The target was xylan 1,4-beta-xylosidase, or possibly one domain of it: MEPTKFKLTRDVTRDECLWLDADIAAGTIVYSYSGYTYGCIGPGGRAVTLERDGPFVELPRNALGDATIPSE

The starting binder was an antibody Fv: VH: EVQLVQSGAEVKKPGASVKVSCKASGYTFKYLGIHWVRQAPGQGLEWIGGISRYYGTAVYRRKFQGRVTMTADTSTSTVYMELSSLRSEDTAVYYCARFLGPKGFDVWGQGTLVTVSS VL: DVQVTQSPSSLSASVGDRVTITCRSSQSLLDSDGRNELSWYLHKPGKAPQLLIYEASRRASGVPDRFSGSGSGTDFTLTISSLQPEDFATYYCMQYWSEEFTFGQGTKVEIK

Heavy- and light-chain residues carry the prefixes H: and L:, target residues carry none, and numbering is sequential along each chain. The site was mostly loops. The heavy chain faced a largely hydrophobic surface including W19, Y38, C40 and P55, while the light chain faced polar S32, S34, R52 and D53. Both touched Y36. The structures and binding effects described here, however plausible, were computed and not measured.

H:F29Y + L:S98M was predicted to stabilize the complex and became the running best. Neither original residue had a steady target contact. The new tyrosine in CDR-H1 lay against P55, while the methionine in CDR-L3 only grazed Y36. Aromatic rings pair well with proline, but the gain could not be assigned to either change alone.

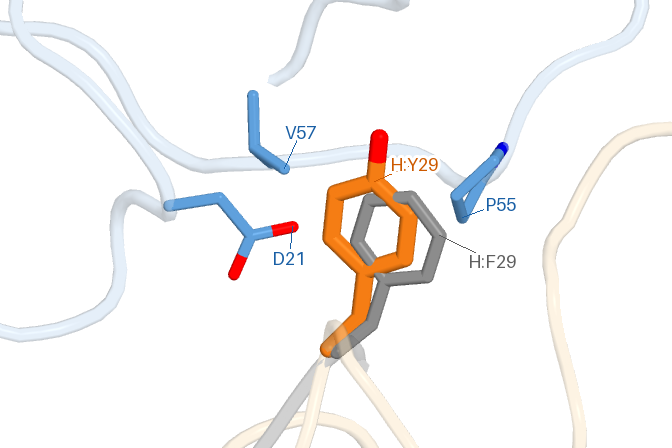
H:F29Y is shown with the old side chain in gray, the new one in orange, and target D21, P55 and V57 in blue. The close-ups each come from a single predicted structure, whose polar contacts are dashed; the text goes by what most predictions agree on, which may be fewer bonds.

H:L32M + L:R35K was far less likely to bind than the running best, by the model. H:L32 had rested on P55, and L:R35 had touched P3 and hydrogen-bonded to the backbones of S32 and R52. The mutant could not be placed reliably, so its contacts were unknown. Lysine lacks arginine's broad, branched tip and may have failed to bridge those backbone sites.

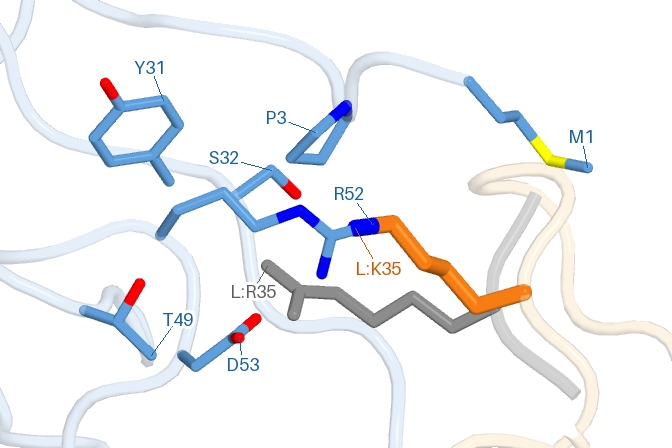
L:R35K is overlaid on the earlier pose, near target P3, S32 and R52.

H:S52Y + L:R35T was predicted to destabilize the complex severely, and no trustworthy binding geometry emerged. Threonine was probably too short to reach the arginine's backbone partners. In CDR-H2, a bulky tyrosine may also have crowded the spot where the small H:S52 had met C40.

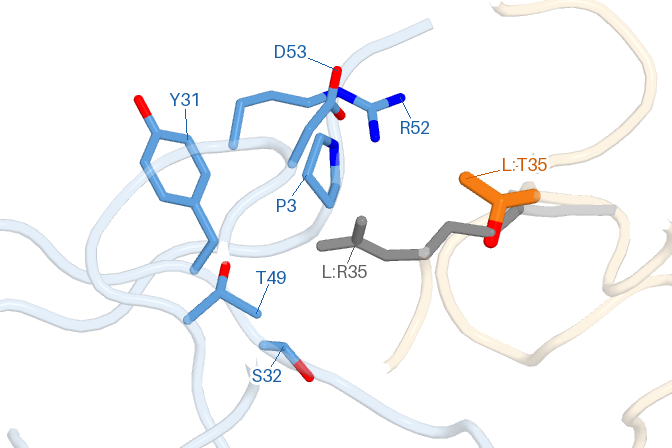
L:R35T is set on the earlier pose beside target P3, S32 and R52.

With H:T57Y + L:F101Y, the model made binding much less likely. H:T57 had sat against G39 and L:F101 against Y36, but the placement of their replacements was uncertain. One change added a large ring close to the target backbone and the other added a hydroxyl to an aromatic contact, and either might have fitted poorly.

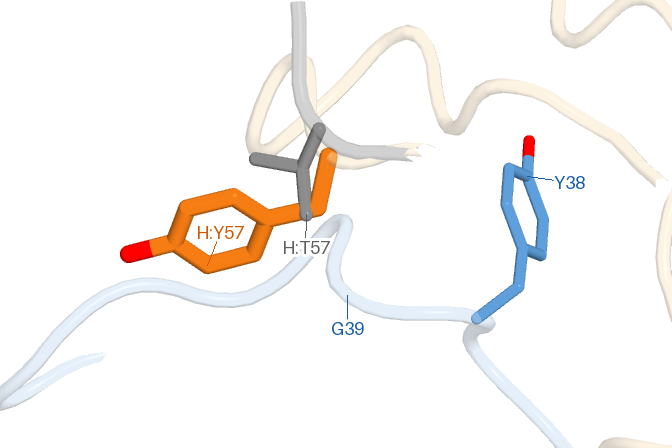
H:T57Y appears on the earlier pose with target Y38 and G39.

A large destabilization was predicted for H:F99I + L:R58N. H:F99, in CDR-H3, had nestled against Y38 and F56, while L:R58 had formed a salt bridge with D53 despite lying near the like-charged R52. No dependable structure resulted, but giving up both an aromatic ring and a charge pair was a plausible cause.

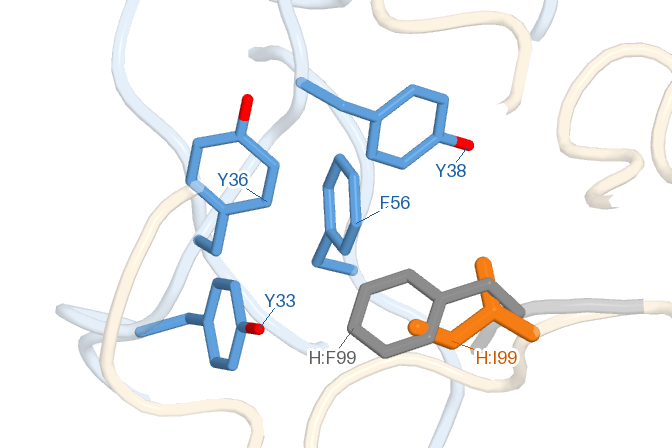
H:F99I is superimposed on the earlier pose among target Y36, Y38 and F56.

H:Y29F + H:T57D left the antibody far less likely to bind, by the model, and without a settled position. The reversion removed the hydroxyl from the ring lying on P55, and the aspartate put a charge where threonine had met G39. Burying a carboxylate without a partner is costly, so the loss need not have come from the reversion.

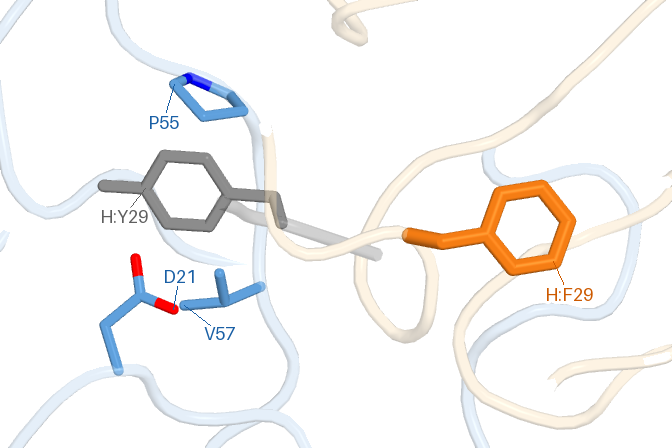
H:Y29F is laid over the earlier pose near target D21, P55 and V57.

H:F99M + L:R35I was predicted to destabilize the complex greatly. Its contacts could not be established, but methionine lacks the flat face that H:F99 had offered Y38 and F56, and an isoleucine side chain cannot donate hydrogen bonds to the S32 and R52 backbones. Charged, polar and hydrophobic replacements for L:R35 had now all fared badly, suggesting a need for arginine itself, although each had come with another change.

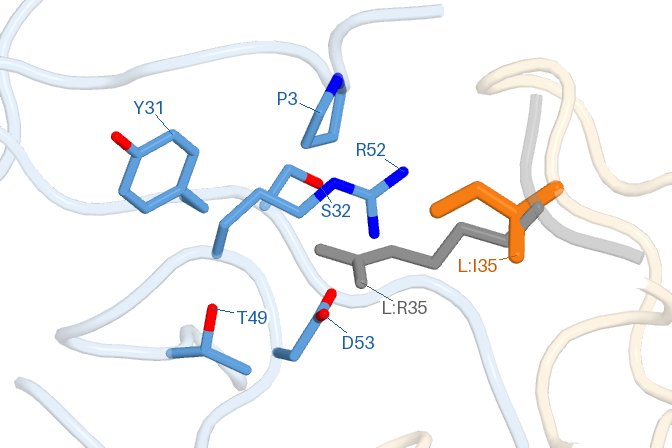
L:R35I is drawn on the earlier pose with target P3, S32 and R52.

H:Y31F + H:T57N was more likely to bind, by the model, and both changes joined the running best. H:Y31 had contacted only W19, whereas phenylalanine reached W19, F56, V57 and E58. Shedding the hydroxyl may have let the ring settle further into this largely nonpolar patch. H:N57 exchanged threonine's contact with G39 for one with C40 and a hydrogen bond to the Y38 backbone. Its compact, neutral amide may have suited that spot better than tyrosine or aspartate.

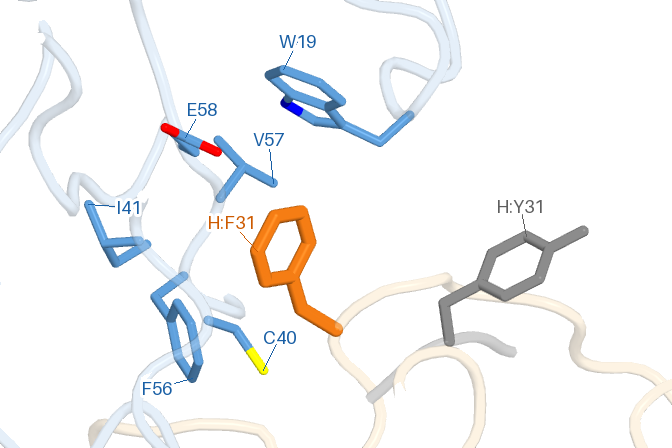
H:Y31F is shown with the old binder laid onto the new pose, near target W19, F56, V57 and E58.

For L:D31Y + L:S32H, the prediction was a much less stable complex. Both original CDR-L1 residues had engaged S34, the aspartate by close contact and the serine by a hydrogen bond. The mutant had no reliable placement, perhaps because adjacent rings were too bulky for a site previously served by small polar side chains.

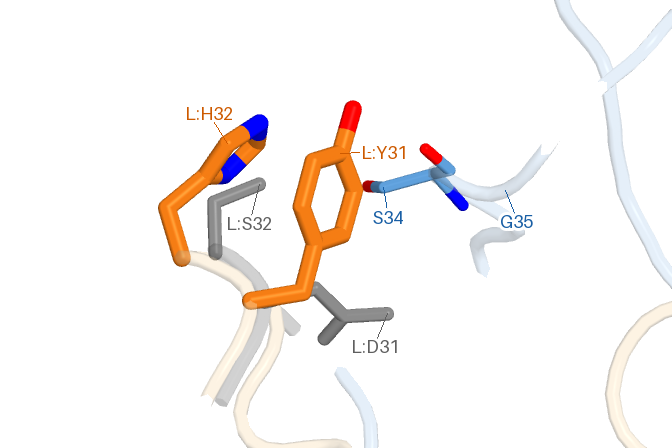
L:D31Y + L:S32H is overlaid on the earlier pose beside target S34 and G35.

H:S52T + L:E37R made binding less likely, by the model. Threonine kept the serine's contact with Y38, and arginine leaned on Y33, where glutamate had only brushed Y33 and G35. Elsewhere, contacts formed with W19, G54 and S34, but H:H35 and H:F99 no longer lay against Y38, and H:P102 left T49. Looser packing around Y38 may have outweighed the additions.

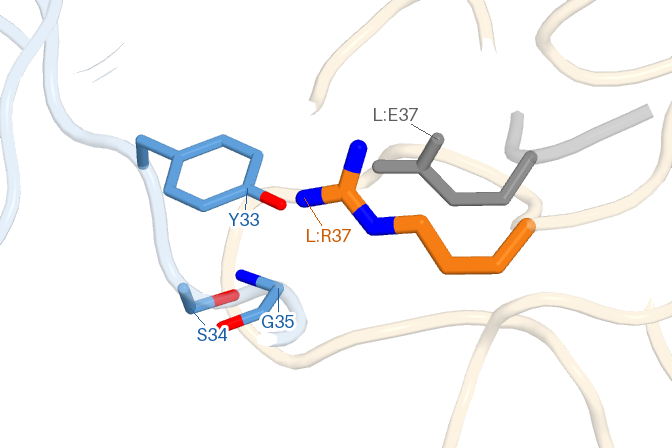
L:E37R is shown next to target Y33, S34 and G35.

H:F31I + H:Y55N was predicted to leave stability about the same and was not carried forward. Isoleucine retained W19 and F56 and added C40, but lost V57 and E58. Asparagine only skimmed Y38, G39 and C40, where tyrosine had pressed on C40. Meanwhile H:K30 gained hydrogen bonds to L20 and D21, H:Y54 reached L18, and H:H35 lost its packing against Y38. These gains and losses may have cancelled out.

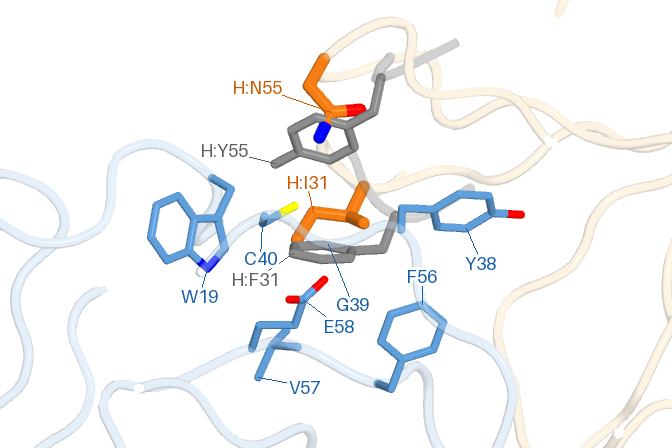
H:F31I + H:Y55N appears among target W19, Y38, C40 and F56.

By the model, H:F31D + H:G33D was far less likely to bind. H:D31 made no steady contact, forfeiting the ring's hold on W19, F56, V57 and E58. H:D33 lay against Y38, which glycine had scarcely reached, and contacts with P55, T49 and P3 were lost elsewhere. Carboxylates probably suited this hydrophobic surface poorly, especially near the acidic E58.

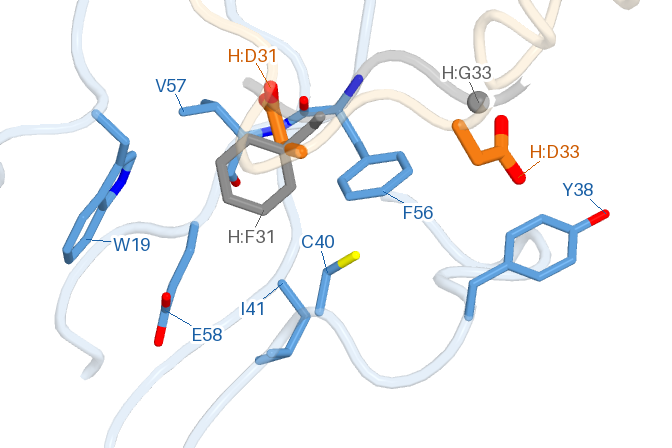
H:F31D + H:G33D is drawn with target W19, Y38, F56 and E58.

H:G33R + H:H35Y was predicted to be strongly destabilizing. H:H35 had both touched and hydrogen-bonded to Y38, with H:G33 just within reach of the same residue. No credible arrangement emerged for the mutant, but enlarging both positions may have left too little room for Y38.

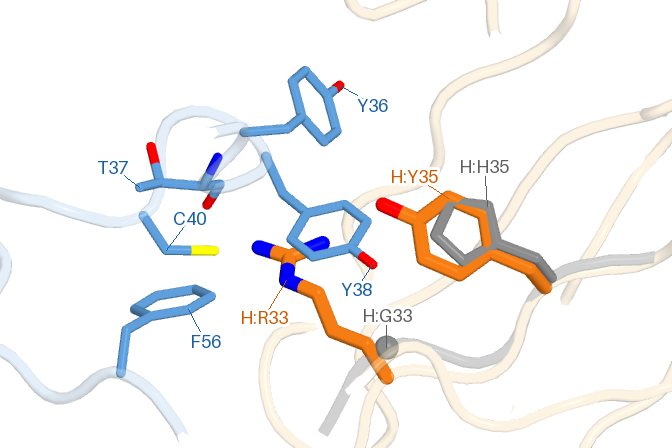
H:G33R + H:H35Y is placed on the earlier pose near target Y36, Y38 and F56.

The modelled likelihood of binding fell sharply with H:Y29F + L:D33N. In the running best, H:Y29 lay on P55 and hydrogen-bonded to the F56 backbone, while L:D33 hydrogen-bonded to S32 and S34. The new contacts were unresolved. Both changes nearly preserved shape, which pointed to the missing hydroxyl, the missing charge or both.

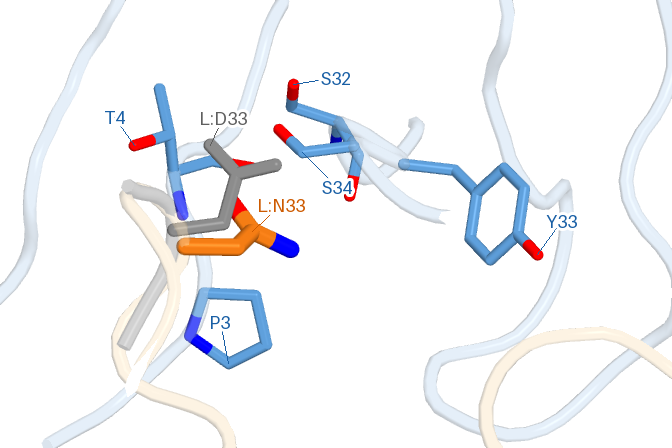
L:D33N is superimposed on the earlier pose with target T4, S32 and S34.

L:D33N + L:F101R was predicted to destabilize the complex heavily, again leaving the binding geometry uncertain. Besides neutralizing the partner of S32 and S34, it replaced the ring against Y36 with a flexible cation. The recurrence of L:D33N suggested that these serines favored a carboxylate acceptor, though that change was never tested alone.

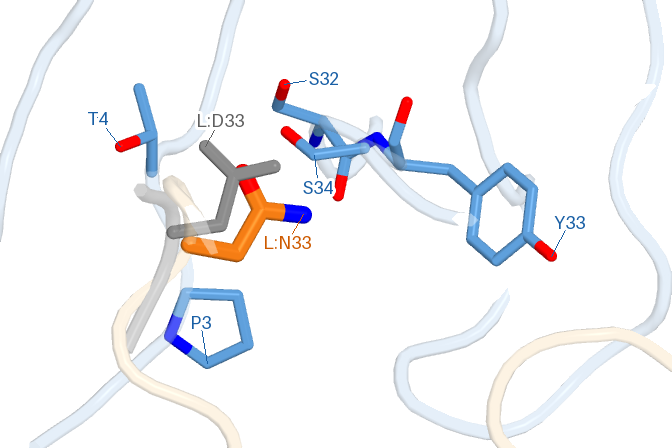
L:D33N is seen on the earlier pose alongside target S32, Y33 and S34.

H:Y55F + L:E37F was predicted to stabilize the complex and became the running best. H:F55 kept C40 and added W19, while L:F37 packed against Y33 and G35, which glutamate had hardly touched. H:K30 gained a backbone hydrogen bond to D21, H:H35 met Y36 and H:Y54 met L18, although L:S32 and L:D33 gave up some contacts with S32 and S34. Better nonpolar packing plausibly paid for that loss, with neither change's share isolated.

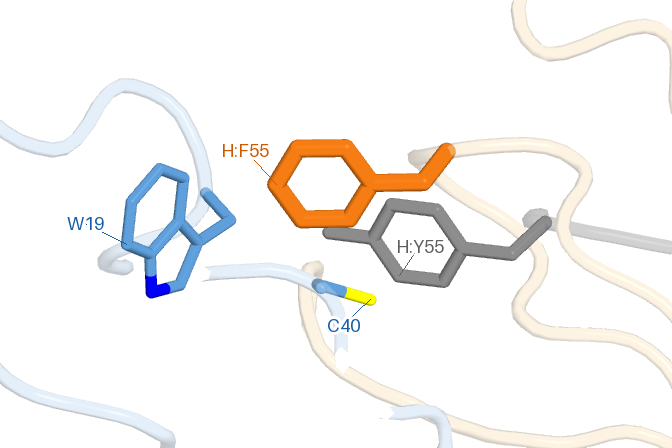
H:Y55F is shown beside target W19 and C40.

H:F99N + L:W97P was less likely to bind, by the model. Asparagine hydrogen-bonded to Y38 but lost the ring's contacts with Y36 and F56. Proline lost tryptophan's hydrogen bond to the S34 backbone and only grazed G35 and Y36. L:D33 regained contacts with the serines, but the recent gains at D21, Y36 and L18 disappeared. The added hydrogen bonds apparently could not make up for the missing aromatic side chains.

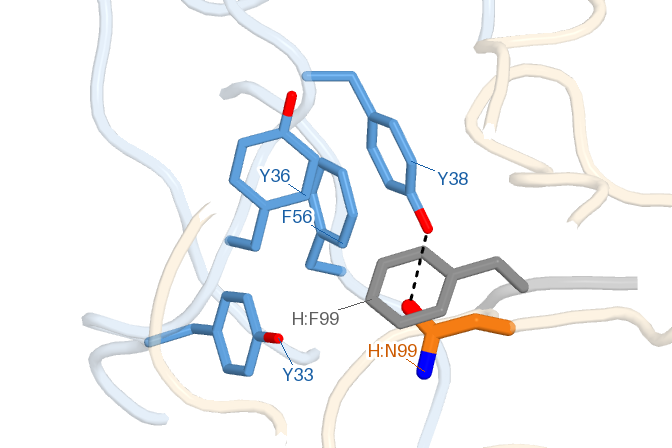
H:F99N appears among target Y33, Y36, Y38 and F56.

The best design overall carried H:F29Y + H:Y31F + H:Y55F + H:T57N + L:E37F + L:S98M: VH: EVQLVQSGAEVKKPGASVKVSCKASGYTYKFLGIHWVRQAPGQGLEWIGGISRYFGNAVYRRKFQGRVTMTADTSTSTVYMELSSLRSEDTAVYYCARFLGPKGFDVWGQGTLVTVSS VL: DVQVTQSPSSLSASVGDRVTITCRSSQSLLDSDGRNFLSWYLHKPGKAPQLLIYEASRRASGVPDRFSGSGSGTDFTLTISSLQPEDFATYYCMQYWMEEFTFGQGTKVEIK

It was far more likely to bind than the starting antibody, by the model, and its interface was predicted with moderate confidence.

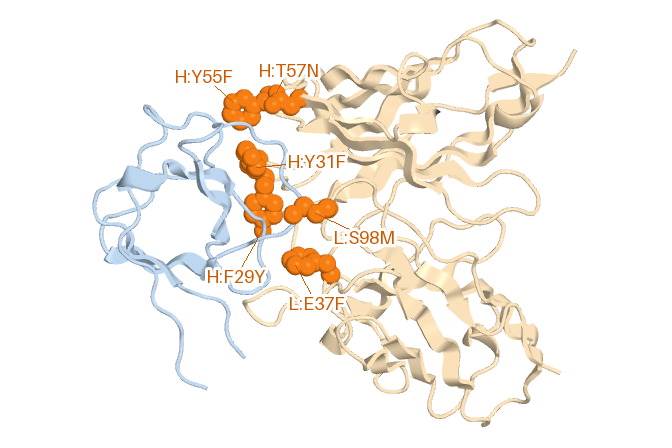
The whole final complex is shown with the target in pale blue, the binder in pale orange, and side chains that differ from the start as orange spheres.

The predictions favored aromatic side chains over the target's hydrophobic surface: H:F31 and H:F55 at W19 and C40, H:Y29 at P55, H:F99 and L:F101 at Y36, and L:F37 at Y33. CDR-H3 also kept a backbone hydrogen bond from H:L100 to F56. On the polar side, the favored design retained L:R35 for the S32 and R52 backbones, L:D33 for T4 and S32, L:W97 for the S34 backbone, and salt bridges from L:E55 to R52 and L:R58 to D53. H:N57 and L:M98 had no clear contacts in the final complex, so their value was less certain.

Because changes came in pairs, these preferences remained inferences. The predictions argued against acidic residues at H:31 and H:33, added bulk around Y38 or at L:31 and L:32, removal of the ring at H:99, and even conservative replacements for L:R35 or L:D33.